Mutating a nanobody against a DsbD N-terminal domain protein

The target was the protein-disulfide reductase DsbD N-terminal domain-containing protein from Aquamicrobium sp.

Target sequence: MDRRAFLMFPAALLFAAAARAQPARLLPAEEAFRLSVRREAGGVLVFRWDIAQGHYLYRERFEARDAGTGAPLALDTGPGFMEEADANFGPSEVYYGEAVARLTPGEAARVNLVSQGCRKNEICYPPVSVTVDTRSLAIDEAGGGLDLDAAPEPR

Starting nanobody, numbered sequentially along the chain: QVQLVESGGGLVQAGGSLRLSCAASGRTSRINTVGWFRQAPGKEREIVGAIYWNGGRTYYADSVRGRVTISRDYAQNTVYLQMNSLKPEDTAVYYCAASRYEILNLENVEELFDYWGQGTQVTVSS

The two are predicted to dock like this:
């Protein structure tokens, strides 16, 4: 019977807490919330965000519009989790790991899609806007505040 | 594009007070955090404090806590740094900076600030 290996791991936690230096590894929004799109039967577009560890997206901040007319388009989303300590908006329904939204584009040639999220306890990102071509499914990320110092591109 | 212009620096006796101003212009709707930084001769730039655009919460570094107050004039898009009980070690160039992020952890955060003013000199004589 061996009974001498059961001590002692609390000391490592104290030591690790003293040596932290790199919150500077902030992911760009498009890497923290990596968007992809596919088409389903019936012409439905399925938007999927892969959400980096420690990040979340707000369910209620998803928005879609016809990019040509500005008309709002409905997004169909599933339930998320309540984040009680969100510093930006208070208690909020959010997604961890993955978020999925479905959209029937109708006659829209392009869809303007907005999302917003945070790195938990570190920062909250501004809203991110992209434009999606409803035929090719190409995603144009040149909108929003992706590059605050760059000159605006012609549209 | 956001521009920040600091003013109100100058020479002051130890124990005196100064009020610095940071006027923001341009696309100010993208600002979520405004910070005050300072750089003394031969030292690295350090945060003095910050104010959040939403709700007006403030943060102060330990080195200045109780002697400074950050406030906002909502109508003029201006942020103030009120400094009291000034000491010679408060001598520095003071910078206003703005971030598009709401920065929740202010440790090692200088790279998260997108826009910087040109700085204003504060000199505290003994």

Every structure and outcome here was predicted by computer, and none was confirmed by experiment.

The first candidate carried L104H, in the nanobody's CDR3. Leu104 lay against the target's Asn121, Glu122 and Ile123, with a backbone-to-backbone hydrogen bond to Glu122. The mutation was expected to hurt. The candidate could not be placed reliably on the target, perhaps because a flat, polar ring fitted this spot less well than leucine.

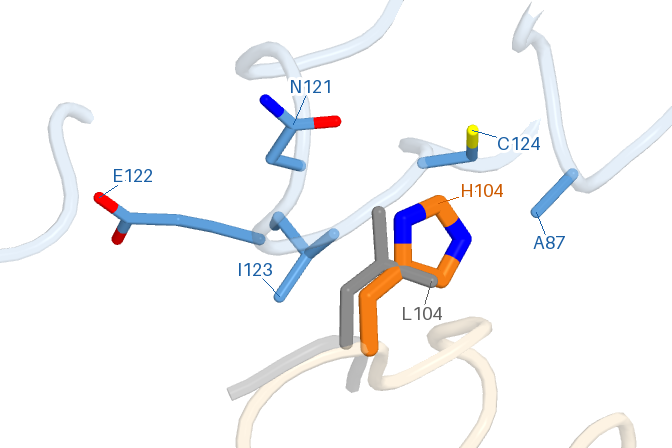
L104H beside target Asn121, Glu122 and Ile123, with the old side chain gray, the new one orange and target residues blue. The close-ups each come from a single predicted structure, whose polar contacts are dashed; a bond that most other predictions lack is treated as absent in the text.

Y101F/E102P altered two CDR3 neighbors. Tyr101 touched the target's Leu26, Ile123, Tyr125 and Pro126, while Glu102 shared a backbone hydrogen bond with target Cys124. Together the mutations were expected to hurt, and the binding position became uncertain. Proline lacks a backbone NH and may have disrupted the pairing with Cys124, though the loss of tyrosine's hydroxyl could also have mattered.

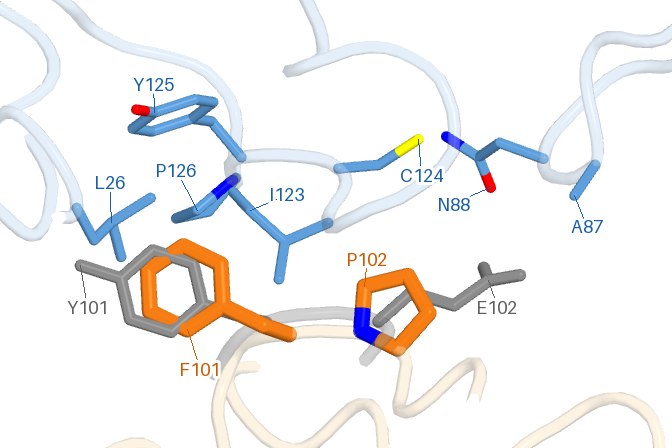
Y101F/E102P laid onto the earlier design's pose, near target Leu26, Ile123, Cys124 and Tyr125.

E111R/L112F lay farther along CDR3, where Glu111 had no consistent contact and Leu112 touched target Leu26. This pair was expected to help greatly and became the running best. Arg111 formed a salt bridge with target Glu122, and Phe112 covered Leu26, Glu122 and Ile123. The nanobody's Arg57 and Glu102 gained hydrogen bonds to target Asn88, while its Asn105 traded a bond to Glu122 for one to Asn121. Complementary charge and broader packing probably contributed, but their shares could not be separated.

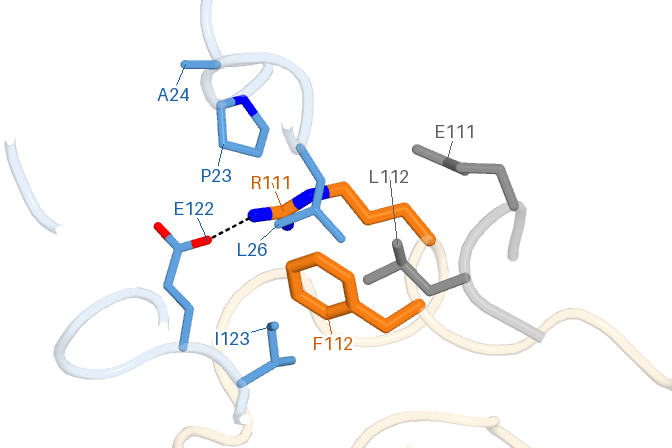
E111R/L112F near target Leu26, Glu122 and Ile123.

F112K replaced the ring that now covered target Leu26, Glu122 and Ile123. It was expected to help, and the candidate took over as the running best. Lys112 kept those neighbors and added a salt bridge to Glu122. Lysine can pack with its carbon chain while presenting a charged tip, which may have outweighed the loss of contacts from Arg57 to target Asn88 and from Tyr101 to target Pro126.

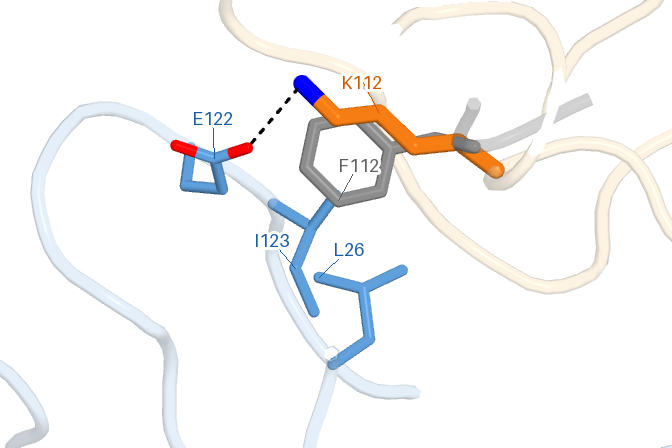
F112K with target Leu26, Glu122 and Ile123.

Y101K put lysine in place of the tyrosine resting on target Ile123 and Tyr125. The expectation was that it would hurt badly. No dependable arrangement of the complex emerged, suggesting that a flexible, charged chain could not stand in for a broad ring on this largely nonpolar patch.

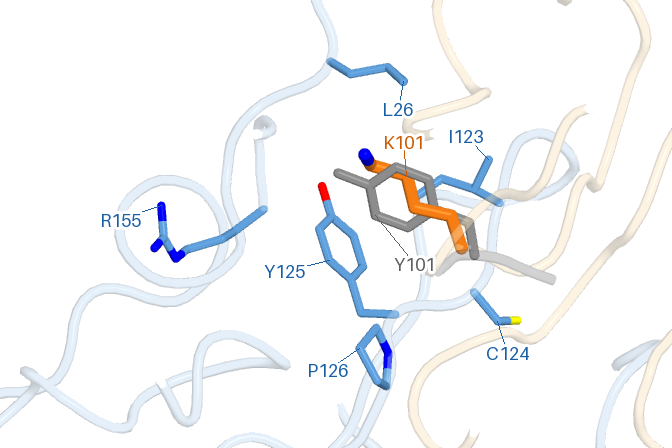
Y101K laid onto the earlier design's pose, near target Leu26, Ile123, Tyr125 and Pro126.

K112Q changed the lysine that touched target Leu26 and Ile123 and paired with Glu122. It was expected to hurt severely, leaving the nanobody's placement unresolved. Glutamine offers neither lysine's charge nor the nonpolar surface of leucine or phenylalanine, so it probably had little to hold on with.

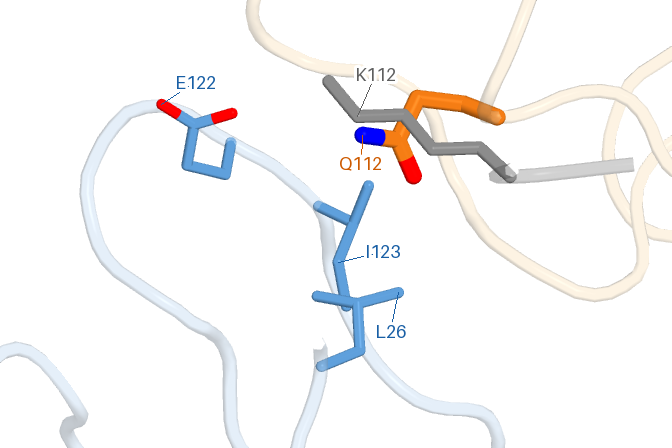
K112Q with target Leu26, Glu122 and Ile123.

E102F replaced a glutamate that lay against target Asn88 and was bonded through its backbone to Cys124. This mutation was expected to help and gave a new running best. The nanobody shifted on the target, and Phe102 kept the backbone bond while also packing against Cys124. A nonpolar ring plausibly suited the cysteine better than a carboxylate did, although the shift may have contributed too.

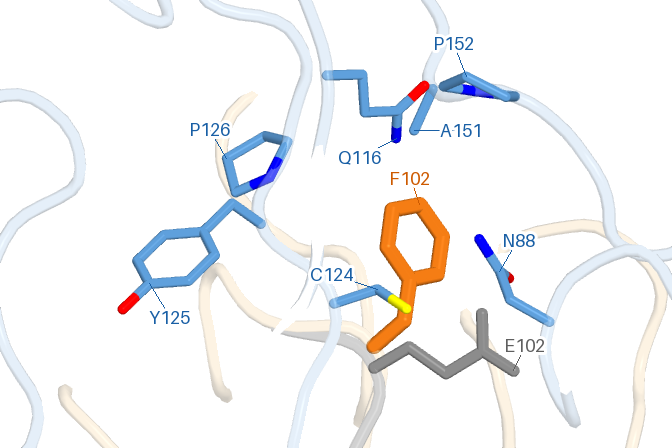
E102F near target Asn88, Gln116, Cys124 and Tyr125.

R30S, in CDR1, shortened an arginine that only grazed target Leu146. It was expected to make little difference, and the running best stayed unchanged. Ser30 had no lasting contact, as might suit a position at the fringe of the interface. The nanobody's Asn108 and Arg111 came to touch target Pro23 without evident benefit.

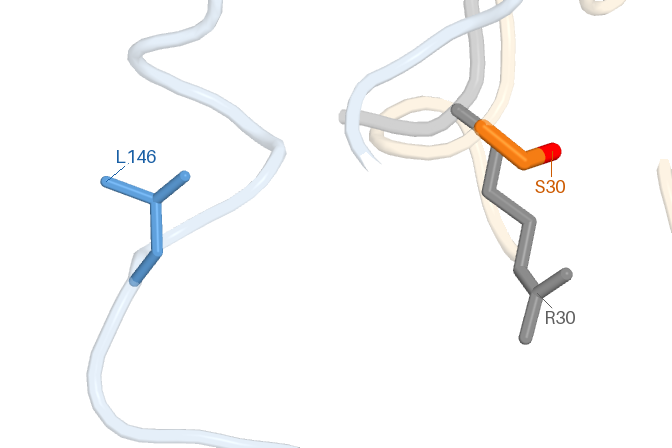
R30S near target Leu146.

R30S/G56S/K112F involved all three CDRs. Arg30 brushed target Leu146, and Gly56 in CDR2 had no regular partner. Lys112 touched target Glu122 and Ile123, but by now lacked its salt bridge and its Leu26 contact. The combination was expected to help and was carried forward as the running best.

Phe112 reached Leu26 again, Ser30 just skimmed target Asp149, and Ser56 made no steady contact. Elsewhere, Arg57, Tyr101 and Leu104 gained packing on target Ala87, Pro126 and Asn88, respectively. With the lysine no longer paired, a ring may have become the better choice at 112, reversing the earlier preference. R30S alone had been neutral, but the effects of G56S and K112F were not separated.

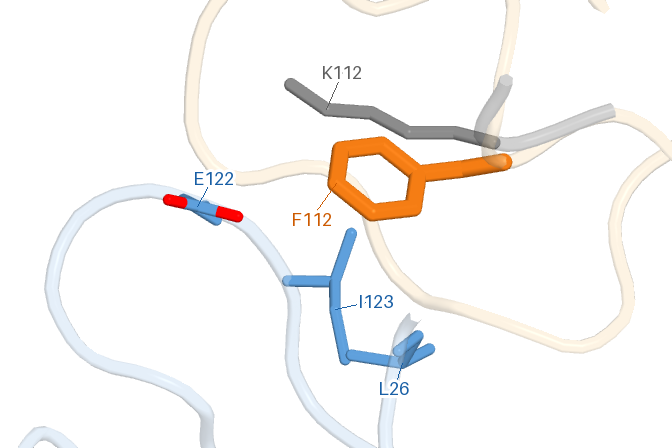
K112F with target Leu26, Glu122 and Ile123.

I103F/R111E changed two CDR3 residues. Ile103 only lightly touched target Glu122 and Ile123, while Arg111 formed its salt bridge with Glu122 close to the like-charged target Arg119. The pair was expected to hurt a great deal. The nanobody moved, Phe103 settled on Ile123, and Glu111 merely grazed target Ala24. Leu104 lost contact with Ile123, and Phe112 with Glu122. Reversing the charge near Glu122 was a likely cause, though the bulkier residue at 103 may also have displaced the loop.

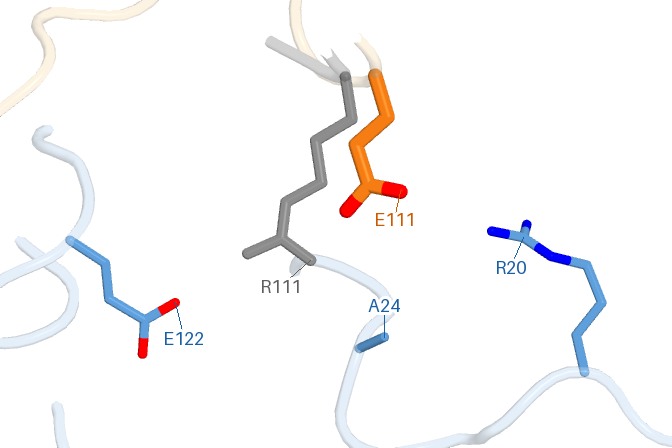
R111E near target Arg20, Ala24 and Glu122.

F102W/L104K/F112L altered three packing residues of CDR3. Phe102 sat on target Cys124, Leu104 touched Ala87, Asn88 and the stretch from Asn121 to Cys124, and Phe112 spanned Leu26, Glu122 and Ile123. Taken together, the mutations were expected to hurt.

Many new contacts nevertheless appeared. Trp102 reached target Tyr125 and Pro152 through Pro154, while Lys104 formed a salt bridge with target Asp86 and a hydrogen bond with Tyr56. However, Leu112 retained only Leu26, Arg111 lost its salt bridge, and Arg57 stopped packing on Ala87. The weakened hold around Glu122 may have cost more than the additions supplied.

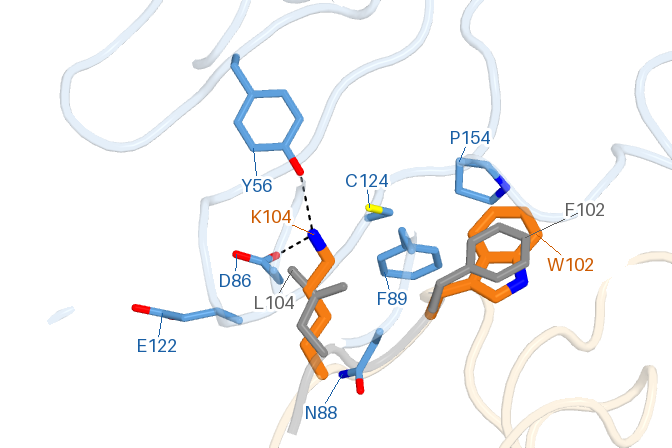
F102W/L104K near target Tyr56, Asp86, Glu122, Cys124 and Pro154.

R27K/S30T/R100D addressed the edge of the interface. In CDR1, Arg27 packed against target Leu148 and Ser30 skimmed Asp149, while Arg100 in CDR3 grazed Pro126. This candidate was expected to hurt. Lys27 only brushed target Glu153, Thr30 had no stable partner, and Asp100 still grazed Pro126. Losing the Leu148 contact or removing positive charge near acidic target residues could have mattered, but these slight contacts did not settle the cause.

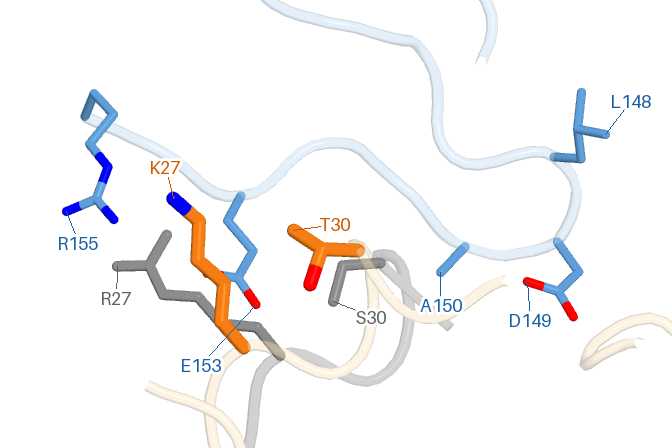
R27K/S30T near target Leu148, Asp149 and Glu153.

In F102W/L104I/N105I, the old Phe102 rested on target Cys124, Leu104 lay between Ala87, Asn88 and residues 121 to 124, and Asn105 hydrogen-bonded to the backbone of Asn121. The three mutations were expected to hurt considerably. Trp102 added contact with Asn88, but Ile104 lost Asn88 and Cys124, and Ile105 could not supply asparagine's side-chain hydrogen bond. Arg57 also let go of Ala87, and Arg111 lost its salt bridge. These accumulated losses probably outweighed the larger ring's extra reach.

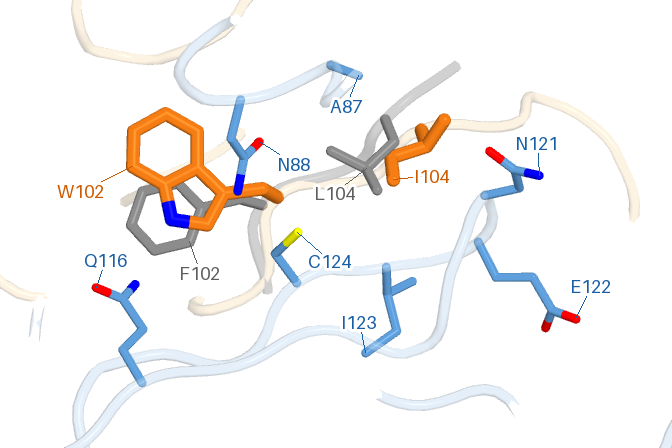
F102W/L104I near target Ala87, Asn88, Asn121 and Cys124.

L104I was then tried alone, on the same leucine nestled between target Ala87, Asn88 and residues 121 to 124. Even this conservative mutation was expected to hurt. Ile104 preserved the backbone bond to Glu122 but no longer touched Asn88 or Cys124, and Arg57 lost its packing on Ala87. Isoleucine has leucine's size but branches closer to the backbone, so shape appeared to matter here as well as hydrophobicity.

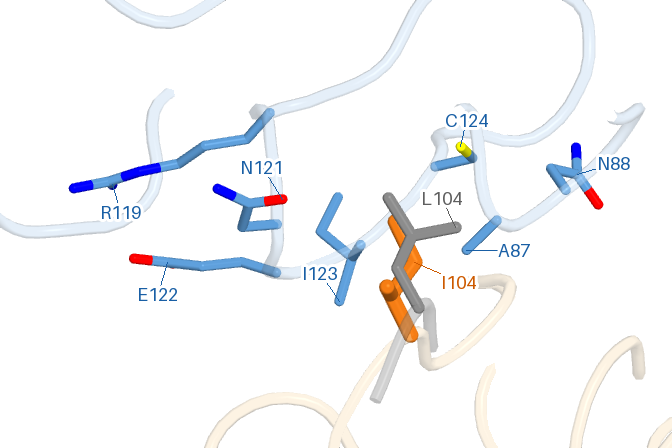
L104I among target Ala87, Asn88 and Asn121 through Cys124.

Y52H/L104F changed that well-surrounded leucine along with CDR2's Tyr52, which made only glancing contact with target Asn88. The pair was expected to hurt substantially. His52 had no persistent contact. Phe104 kept the backbone bond but lost packing on target Asn121 and Glu122, and Arg57 again stopped packing on Ala87. A rigid ring may have fitted poorly at 104, as with histidine earlier, although Y52H could have shared the blame.

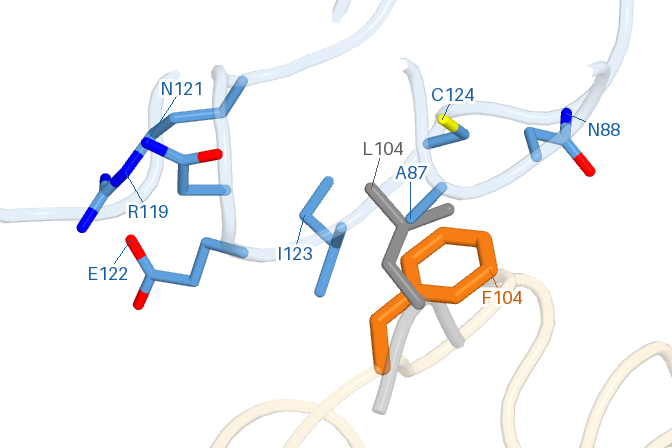
L104F among target Ala87, Asn88 and Asn121 through Cys124.

Y101I replaced the tyrosine lying across target Leu26, Ile123, Tyr125 and Pro126. It was expected to hurt markedly. The nanobody shifted, and Ile101 reached only Leu26 and Ile123, with Phe102 picking up Pro126. As with lysine, the result suggested that this patch called for the breadth of an aromatic ring.

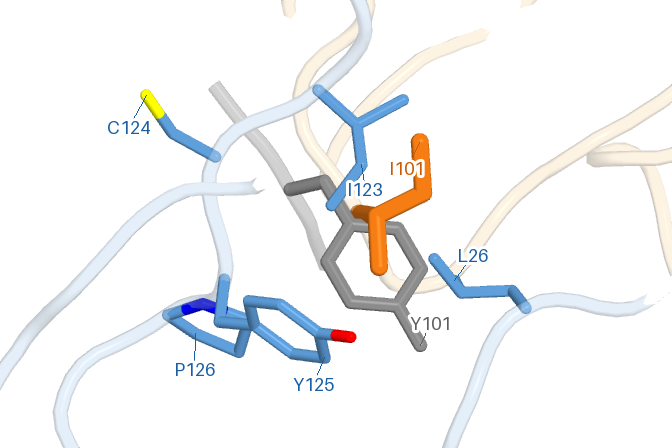
Y101I near target Leu26, Ile123, Tyr125 and Pro126.

The best design overall carried R30S/G56S/E102F/E111R/L112F. It was predicted to bind far better than the starting nanobody, with a confidently modelled interface.

Final sequence: QVQLVESGGGLVQAGGSLRLSCAASGRTSSINTVGWFRQAPGKEREIVGAIYWNGSRTYYADSVRGRVTISRDYAQNTVYLQMNSLKPEDTAVYYCAASRYFILNLENVERFFDYWGQGTQVTVSS

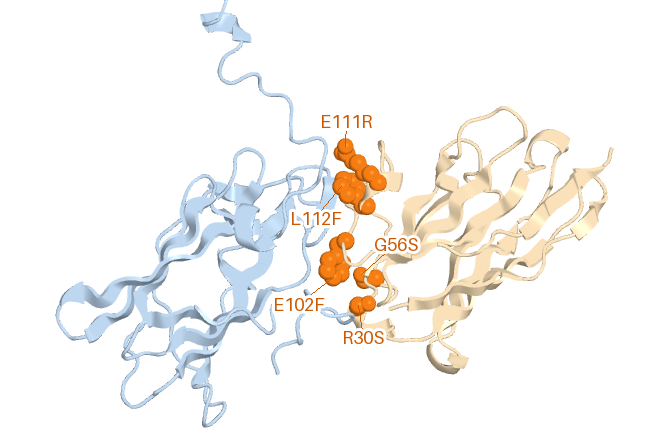
The whole final complex, with the target pale blue, the nanobody pale orange and side chains that differ from the start shown as orange spheres.

The predictions favored a CDR3 that paired its backbone with target Glu122 and Cys124, through positions 104 and 102, and covered the surrounding surface with well-fitted side chains. They favored tyrosine at 101 across Leu26, Ile123, Tyr125 and Pro126, phenylalanine at 102 against Cys124, and leucine at 104 beside Ala87 and Asn88. The best design also placed arginine at 111 to pair with Glu122, and phenylalanine at 112 over Leu26 and Ile123, where lysine was favored while it too could form a salt bridge. The nanobody's Asn105, Arg57 and Arg27 added support at target Asn121, Ala87 and Leu148, respectively.

The predictions argued against lysine or isoleucine at 101, glutamine at 112, and every replacement tried for Leu104. Proline or tryptophan at 102 and a return to glutamate at 111 were also disfavored, though only in combination with other mutations. Above all, they favored preserving the hold on the target's Glu122 to Cys124 strand over adding contacts farther away.